# Antibody edits against a ParB/Sulfiredoxin domain

The target is a ParB/Sulfiredoxin domain-containing protein from Candidatus Shapirobacteria.

Target sequence: MTERMVKLDKNVIFPTGYPRKESSINVGRVTRLEDLSLWDIMVDDIDGLLFVFEGNHRVGRALELAEGQEIPLDVERVSFQRKAEILAFQDKMANNGIRNYPDFIQRMQQLRKEK

Starting antibody Fv: VH: QVQLVQSGAEVKKPGSSVKVSCKASGYTFTDHSINWVRQAPGQGLEWMGRIIIVTGKADYNGKFKGRVTITADKSTSTAYMELSSLRSEDTAVYYCARPEGRISGFAYWGQGTLVTVSS VL: DIVMTQTPLSLPVTPGEPASISCRSSKSLDEYSDHIFLYWYLQKPGQSPQLLIYQVSNRYSGVPDRFSGSGSGTDFTLKISRVEAEDVGVYYCAQKFLSRITFGGGTKVEIK

Modelled complex:
Amino acid sequence: MTERMVKLDKNVIFPTGYPRKESSINVGRVTRLEDLSLWDIMVDDIDGLLFVFEGNHRVGRALELAEGQEIPLDVERVSFQRKAEILAFQDKMANNGIRNYPDFIQRMQQLRKEK
Amino acid sequence: QVQLVQSGAEVKKPGSSVKVSCKASGYTFTDHSINWVRQAPGQGLEWMGRIIIVTGKADYNGKFKGRVTITADKSTSTAYMELSSLRSEDTAVYYCARPEGRISGFAYWGQGTLVTVSS
Amino acid sequence: DIVMTQTPLSLPVTPGEPASISCRSSKSLDEYSDHIFLYWYLQKPGQSPQLLIYQVSNRYSGVPDRFSGSGSGTDFTLKISRVEAEDVGVYYCAQKFLSRITFGGGTKVEIK
């Protein structure tokens, strides 16, 4: 597991979960990247694509605020079995409307507005 | 196989500084953070901070308010914790610790270093 | 900071009997993270702490199956199904949230 400075790029970084209302609201209160806590954001590296293990909502918010800037990520190479598990879960998420960070972010924005 | 071996006990006067070392072996030193945890006599565990070895970046418990400096020397596979402006309440056993993986907690601990601060 | 409150502070047990230790967090641990970073450690007399349980319920390698963890939200429990003499010591829960780590105050388990 290696910490790297990684460019915020919605074509490279992918969520691995569904947006949750309280988490979406909490990160939404942060309006500048420098005020967002970026500690312990963990990702899995699959052939140069980065799948978020921990920090899905914080990465989503960081992409909203400052795409193209670099953030620190804890990067881990994965086993063949874990790669298969992540990709299978990605297929399930896509079938439920969350293919990538643009979809995740849109859902976070919707959840922030719900009563 | 994984070992964390700490420097020996120290006796210090109030207002001075102490620097405790933690020599790592049995793994690739840059692959894991080193954390520091202290335990005052008869008291519980208190996390002081950590260092991410590959970047040299440290994160601190704010309770210590700049009195703690955590560093590492990659060439000797050794982490250091320096505590300045010592007070009698800083008397404690100081441990270094390392996680197994990103979710595992501290699987490996040093033997502890007693630091006694007495006037 | 998240405060971790353990009860009881002291737990005298008869060998062969069960034991249960409670750990309560000041904030929900599963509301703000994708994972619950909740740990249990044992510090035997004169020793460094040793990891027992990680991520609420997973036993670390070599930890006997008489140890089990459970819980969610703010309430977490360590159970020992049948206490043995080697289980004496102080038990600590700990949590990690946004890189910050806090320990419970400890529970001393001793043979009566």

All structures, and all gains or losses in binding, are computed predictions that no measurement has confirmed.

## The light chain beside target Arg20 and Glu54

The first mutant carries light F37L in CDR-L1 (each chain is numbered sequentially). Light Phe37 rests against target Glu54. The mutant scores far below the reference, meaning the best design so far, here the starting antibody. No reliable bound arrangement emerges, so we can only infer that branched leucine replaces the flat ring poorly.

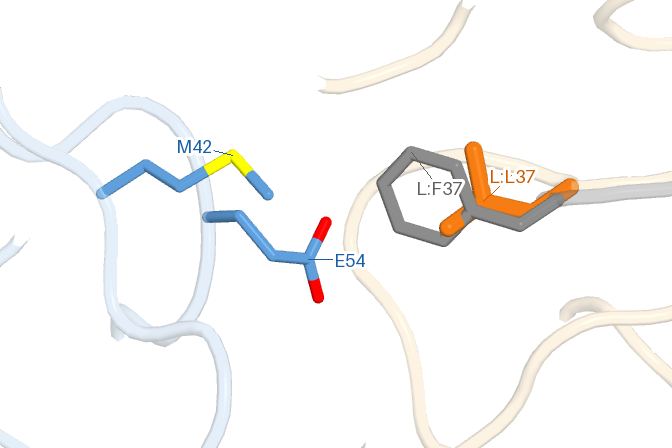
Light F37L near target Met42 and Glu54, with the old side chain gray, the new one orange and target residues blue. Dashes in these pictures mark polar contacts in a single prediction; the text goes by what most predictions agree on, which may be fewer bonds.

The next mutant combines light S33W, F37H and S99M. Besides the light Phe37 contact, this involves backbone hydrogen bonds from light Ser33 to target Arg20 and from light Ser99, in CDR-L3, to target Asp40. Light Ser99 also touches target Trp39. Together the edits are expected to hurt greatly. The complex is too uncertain to interpret, and no single edit can be blamed.

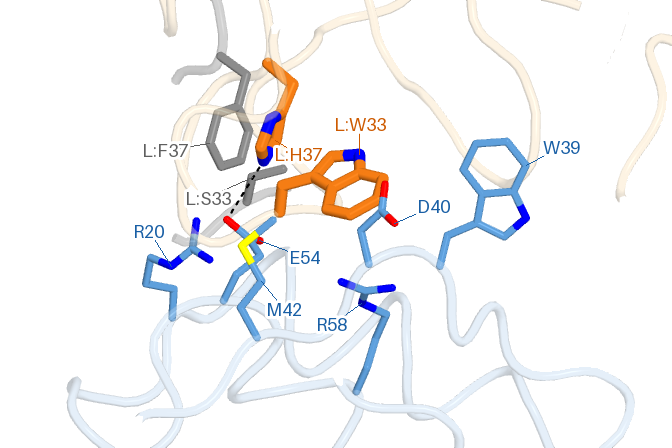
Light S33W and F37H, with target residues including Arg20, Met42 and Glu54.

Light S33F changes only the serine whose backbone bonds to target Arg20. It scores far below the reference, again without a trustworthy placement. Phenylalanine has the same backbone groups to offer, so the likelier problem is the bulk of its ring.

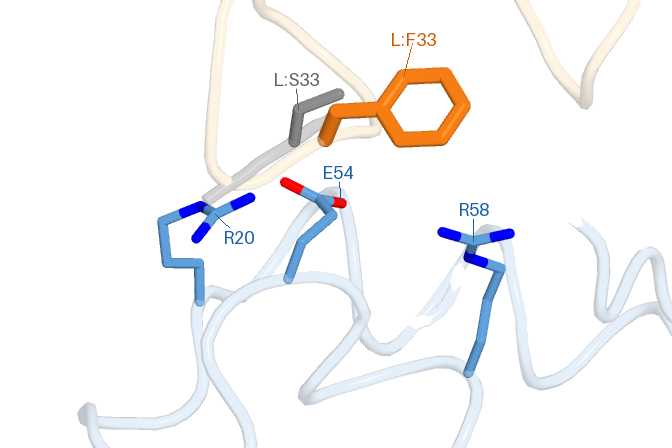
Light S33F with target Arg20, Glu54 and Arg58.

## Around target Glu3 and Trp39

Heavy I52S replaces a CDR-H2 isoleucine that lies against target Glu3. This edit is expected to help, and the mutant becomes the reference. The serine hydrogen-bonds to target Glu3 and touches Trp39. Heavy Ser33 and the backbone of heavy Asp31 also gain bonds to that glutamate, although heavy Lys57 and light Leu98 lose contacts. A small hydroxyl side chain probably suits a charged neighbor better than a hydrocarbon does, and may let CDR-H1 approach.

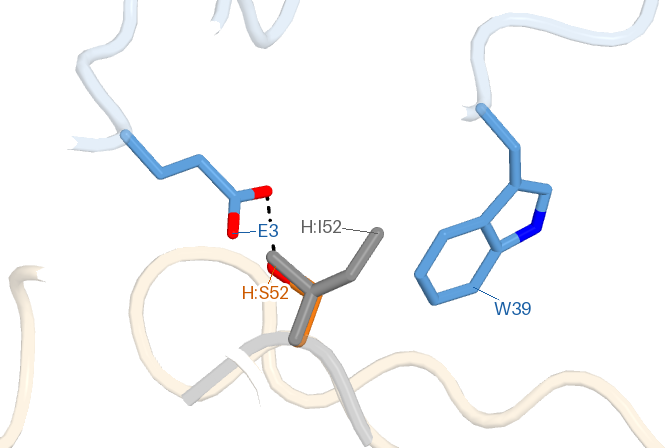
Heavy I52S with target Glu3 and Trp39, the old binder overlaid on the new pose.

Heavy R50N, heavy S52H and light E31Y come together. In the reference, heavy Arg50 of CDR-H2 lies against target Trp39 and forms a salt bridge with Asp40, heavy Ser52 bonds to target Glu3, and light Glu31 sits near the like charge of target Glu22. The combination scores below the reference. The antibody shifts: heavy Asn50 holds no lasting contact, heavy His52 bonds to the backbone of target Met1, and light Tyr31 meets target Asn26. Losing the bridge and the hydrogen bonds to target Glu3 may outweigh the gains, but the edits cannot be separated.

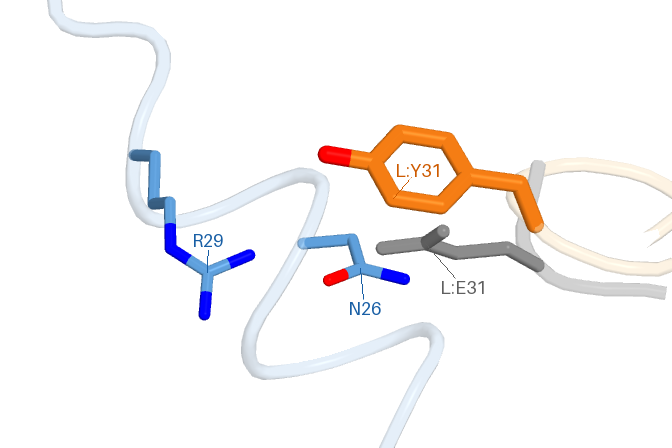
Light E31Y with target Asn26 and Arg29, the old binder overlaid on the new pose.

Light S99N alters a serine that now hydrogen-bonds to target Ser37. The edit is expected to hurt. Asparagine keeps that bond and touches target Trp39, while heavy Ser33 loses its bond to target Glu3. The larger side chain may disturb the heavy chain's fit, though the local contacts do not explain the result.

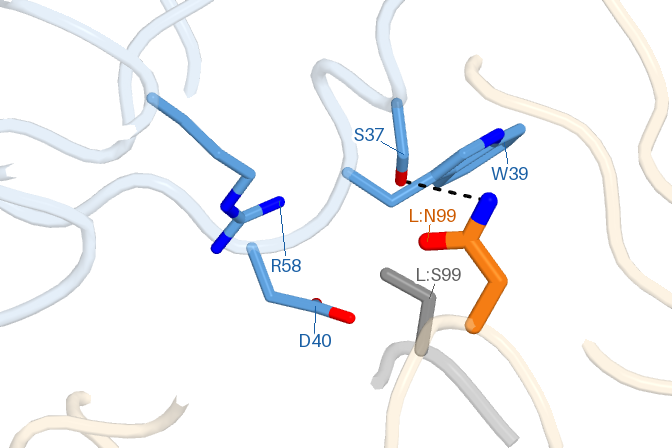
Light S99N among target Ser37, Trp39, Asp40 and Arg58.

## The heavy chain and target Asp40, Asp44 and Glu76

Heavy R102K lies in CDR-H3. The arginine touches target Met1, Met42 and Phe53 and forms salt bridges with Asp44 and Glu76, close to the target's positive Arg82. Lysine scores above the reference and is carried forward. It keeps the bridge to target Asp44 and stays near Arg82, but loses the Met42 contact and the Glu76 bridge. These contacts do not explain the gain; perhaps the slimmer cation fits more easily.

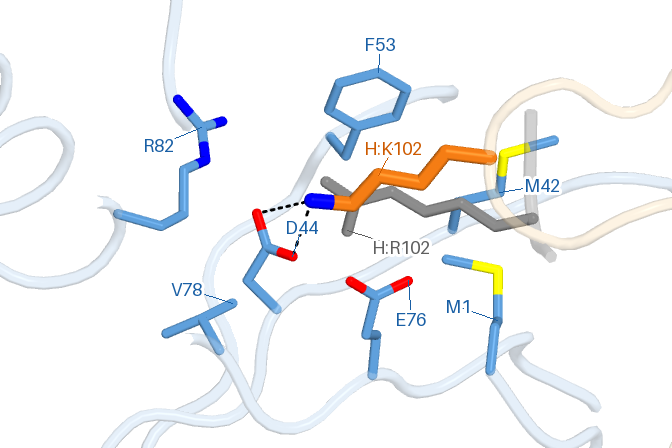
Heavy R102K with target residues including Met42, Asp44, Phe53, Glu76 and Arg82.

Heavy R50Y exchanges the arginine that touches target Trp39 and pairs with Asp40. The mutant scores far below the new reference. Tyrosine still meets target Trp39 but, being neutral, cannot form the salt bridge. This suggests that the positive charge matters and that packing alone is insufficient.

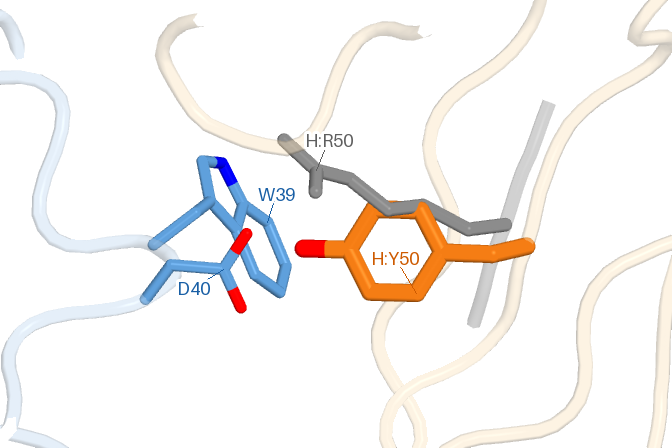
Heavy R50Y beside target Trp39 and Asp40.

Heavy G101T adds a side chain to a CDR-H3 glycine that only grazes target Met1 and Met42. This is expected to hurt. Threonine merely brushes target Met1, while heavy Lys102 gains contact with target Met42. The contacts offer no clear cause, but the loop may need glycine's backbone freedom.

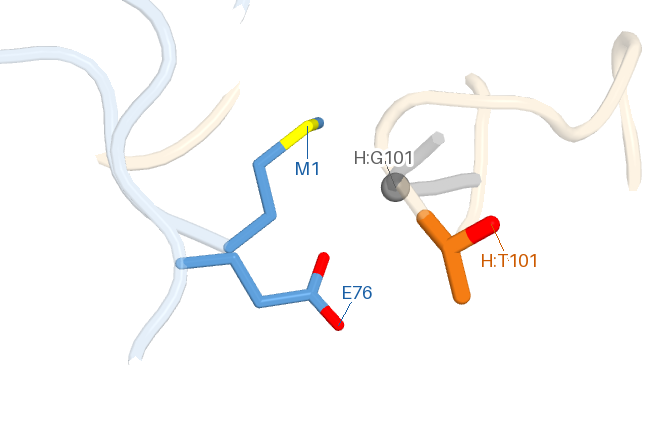
Heavy G101T near target Met1 and Glu76.

## The light-chain loops and their heavy-chain neighbors

Light D34V changes a CDR-L1 aspartate that forms a salt bridge with target Arg20 and hydrogen-bonds to target Gly55 and Asn56. Its backbone also bonds to target Glu54, despite their like charges. Valine scores below the reference. It makes no persistent contact, presumably because a nonpolar side chain can neither pair with arginine nor accept bonds from the target's backbone.

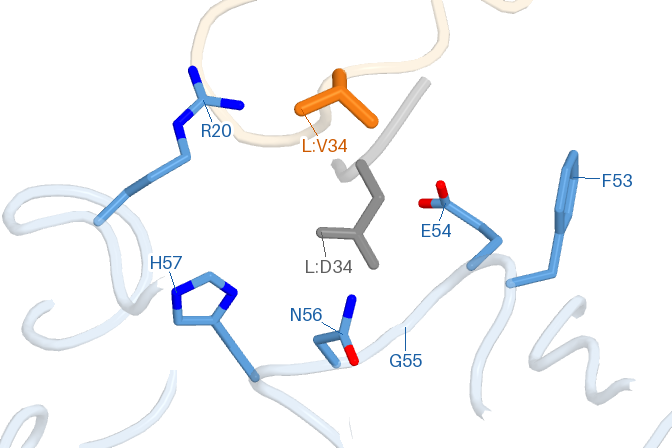
Light D34V with target Arg20 and the stretch from Phe53 to His57.

Another mutant joins heavy I51V with light Y32W and D34A. Heavy Ile51, in CDR-H2, scarcely reaches target Trp39; light Tyr32 skims target Arg20, Ser23 and Asn26; and light Asp34 holds the polar network just described. The set is expected to hurt severely. Heavy Val51 remains peripheral, light Trp32 engages target Glu22, Ser23 and Asn26, and light Ala34 only brushes target Glu54. The lost network is a plausible cause, though the other edits may contribute.

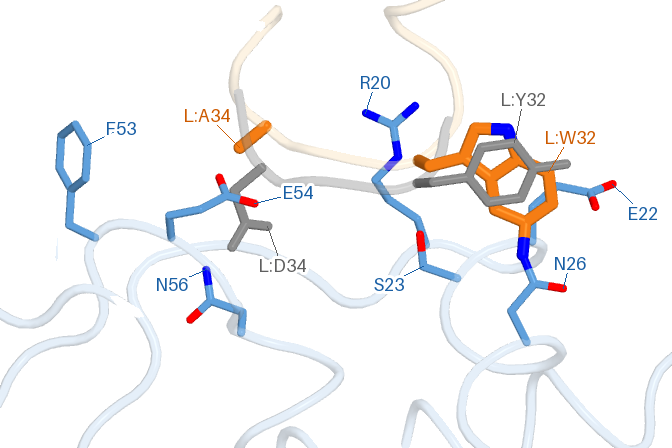
Light D34A and Y32W, with target residues including Arg20, Glu22, Asn26 and Glu54.

Light E31D, S33D and F37Y all fall in CDR-L1. The backbones of light Glu31 and Ser33 bond to target Ser23 and Arg20 respectively, and light Phe37 touches target Met42 and Glu54. Scoring above the reference, this mutant takes its place.

Light Tyr37 keeps a ring against target Glu54 and adds a hydrogen bond to it. Light Asp33 retains the backbone bond, though its charge lies near that glutamate. Light Asp31 has no stable contact, but light Tyr32 now bonds to target Ser23. The added hydroxyl is an attractive explanation, yet no mutant tests it alone.

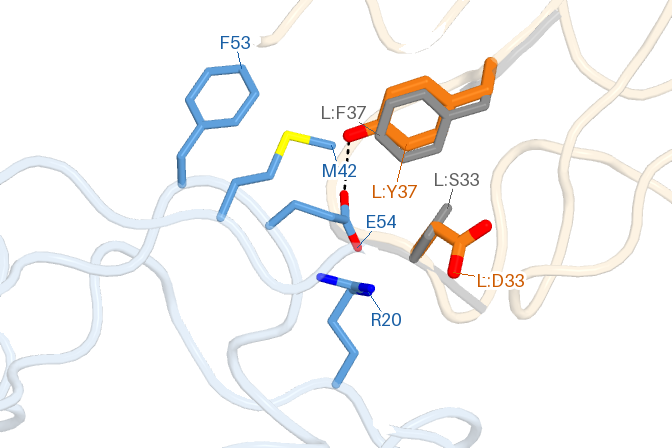
Light F37Y and S33D with target Arg20, Met42, Phe53 and Glu54.

Heavy R50N and I51M are next combined with light D34S. Heavy Arg50 pairs with target Asp40, heavy Ile51 grazes target Trp39, and light Asp34 links target Arg20 with the Glu54 to Asn56 segment. The result scores far below the reference. Heavy Asn50 hardly reaches target Trp39, and the other new residues make no lasting contact. Removing both salt bridges probably matters, as the single edits at those positions suggest.

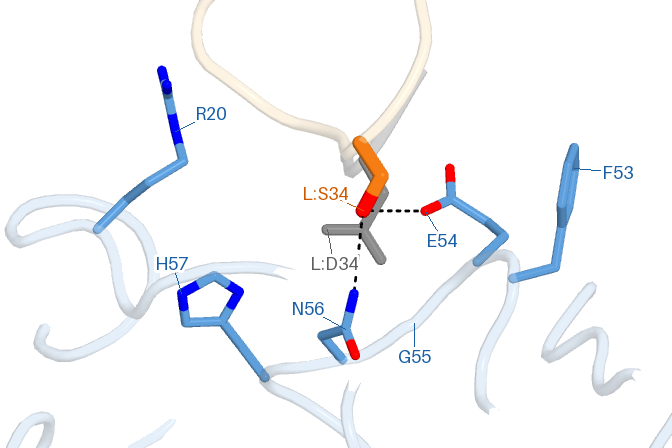
Light D34S with target Arg20, Glu54, Gly55 and Asn56 among the residues drawn.

Heavy K102R restores arginine alongside light F97S and R100P in CDR-L3. In this reference, heavy Lys102 touches target Met1, Met42 and Phe53 and bridges to both Asp44 and Glu76; neither light residue steadily contacts the target. These edits are expected to hurt greatly. Arginine keeps the bridges but not the target Met42 contact, the new light residues remain unengaged, and CDR-L1 contacts rearrange. Losing a ring and introducing proline might reshape CDR-L3 and its neighbors, so the drop cannot be assigned to arginine alone.

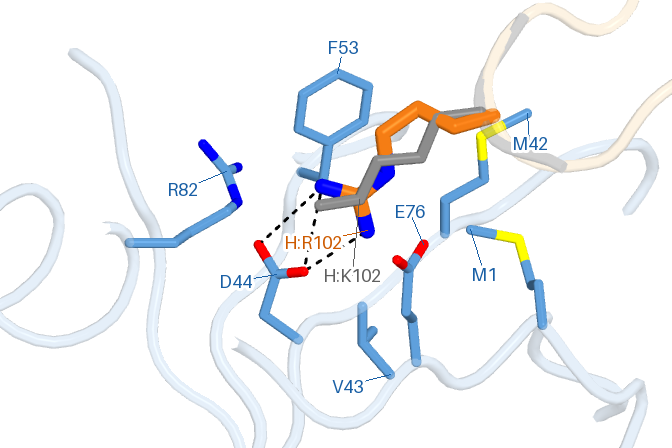
Heavy K102R with target residues including Met42, Asp44, Phe53 and Glu76.

## The whole interface

The best design carries heavy I52S and R102K with light E31D, S33D and F37Y, and it scores far above the starting antibody.

Final sequence: VH: QVQLVQSGAEVKKPGSSVKVSCKASGYTFTDHSINWVRQAPGQGLEWMGRISIVTGKADYNGKFKGRVTITADKSTSTAYMELSSLRSEDTAVYYCARPEGKISGFAYWGQGTLVTVSS VL: DIVMTQTPLSLPVTPGEPASISCRSSKSLDDYDDHIYLYWYLQKPGQSPQLLIYQVSNRYSGVPDRFSGSGSGTDFTLKISRVEAEDVGVYYCAQKFLSRITFGGGTKVEIK

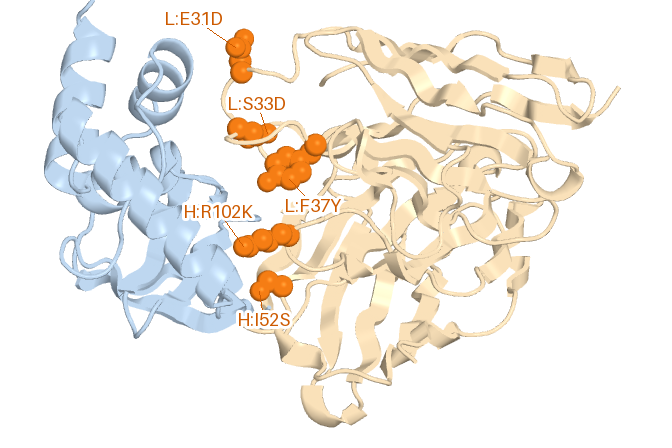
The final complex, with the target pale blue, the binder pale orange and side chains that differ from the start as orange spheres.

On the heavy chain, the predictions favor positive charges facing the target's acids: Arg50 against target Trp39 and Asp40, and Lys102 reaching past target Met42 and Phe53 to Asp44 and Glu76. They also favor a small hydrogen-bonding residue at heavy 52, beside target Glu3, and glycine over threonine at heavy 101.

On the light chain, they favor Asp34 for its network with target Arg20, Gly55 and Asn56, and serine over asparagine at 99. Light 37 appears to need a six-membered aromatic ring against target Glu54, with tyrosine supported only in company with light Asp31 and Asp33.

The predictions argue against bulky rings at light 33, leucine at light 37, and neutral replacements for heavy Arg50 or light Asp34. They also suggest caution with loop residues that make little contact themselves, since these may position the ones that do.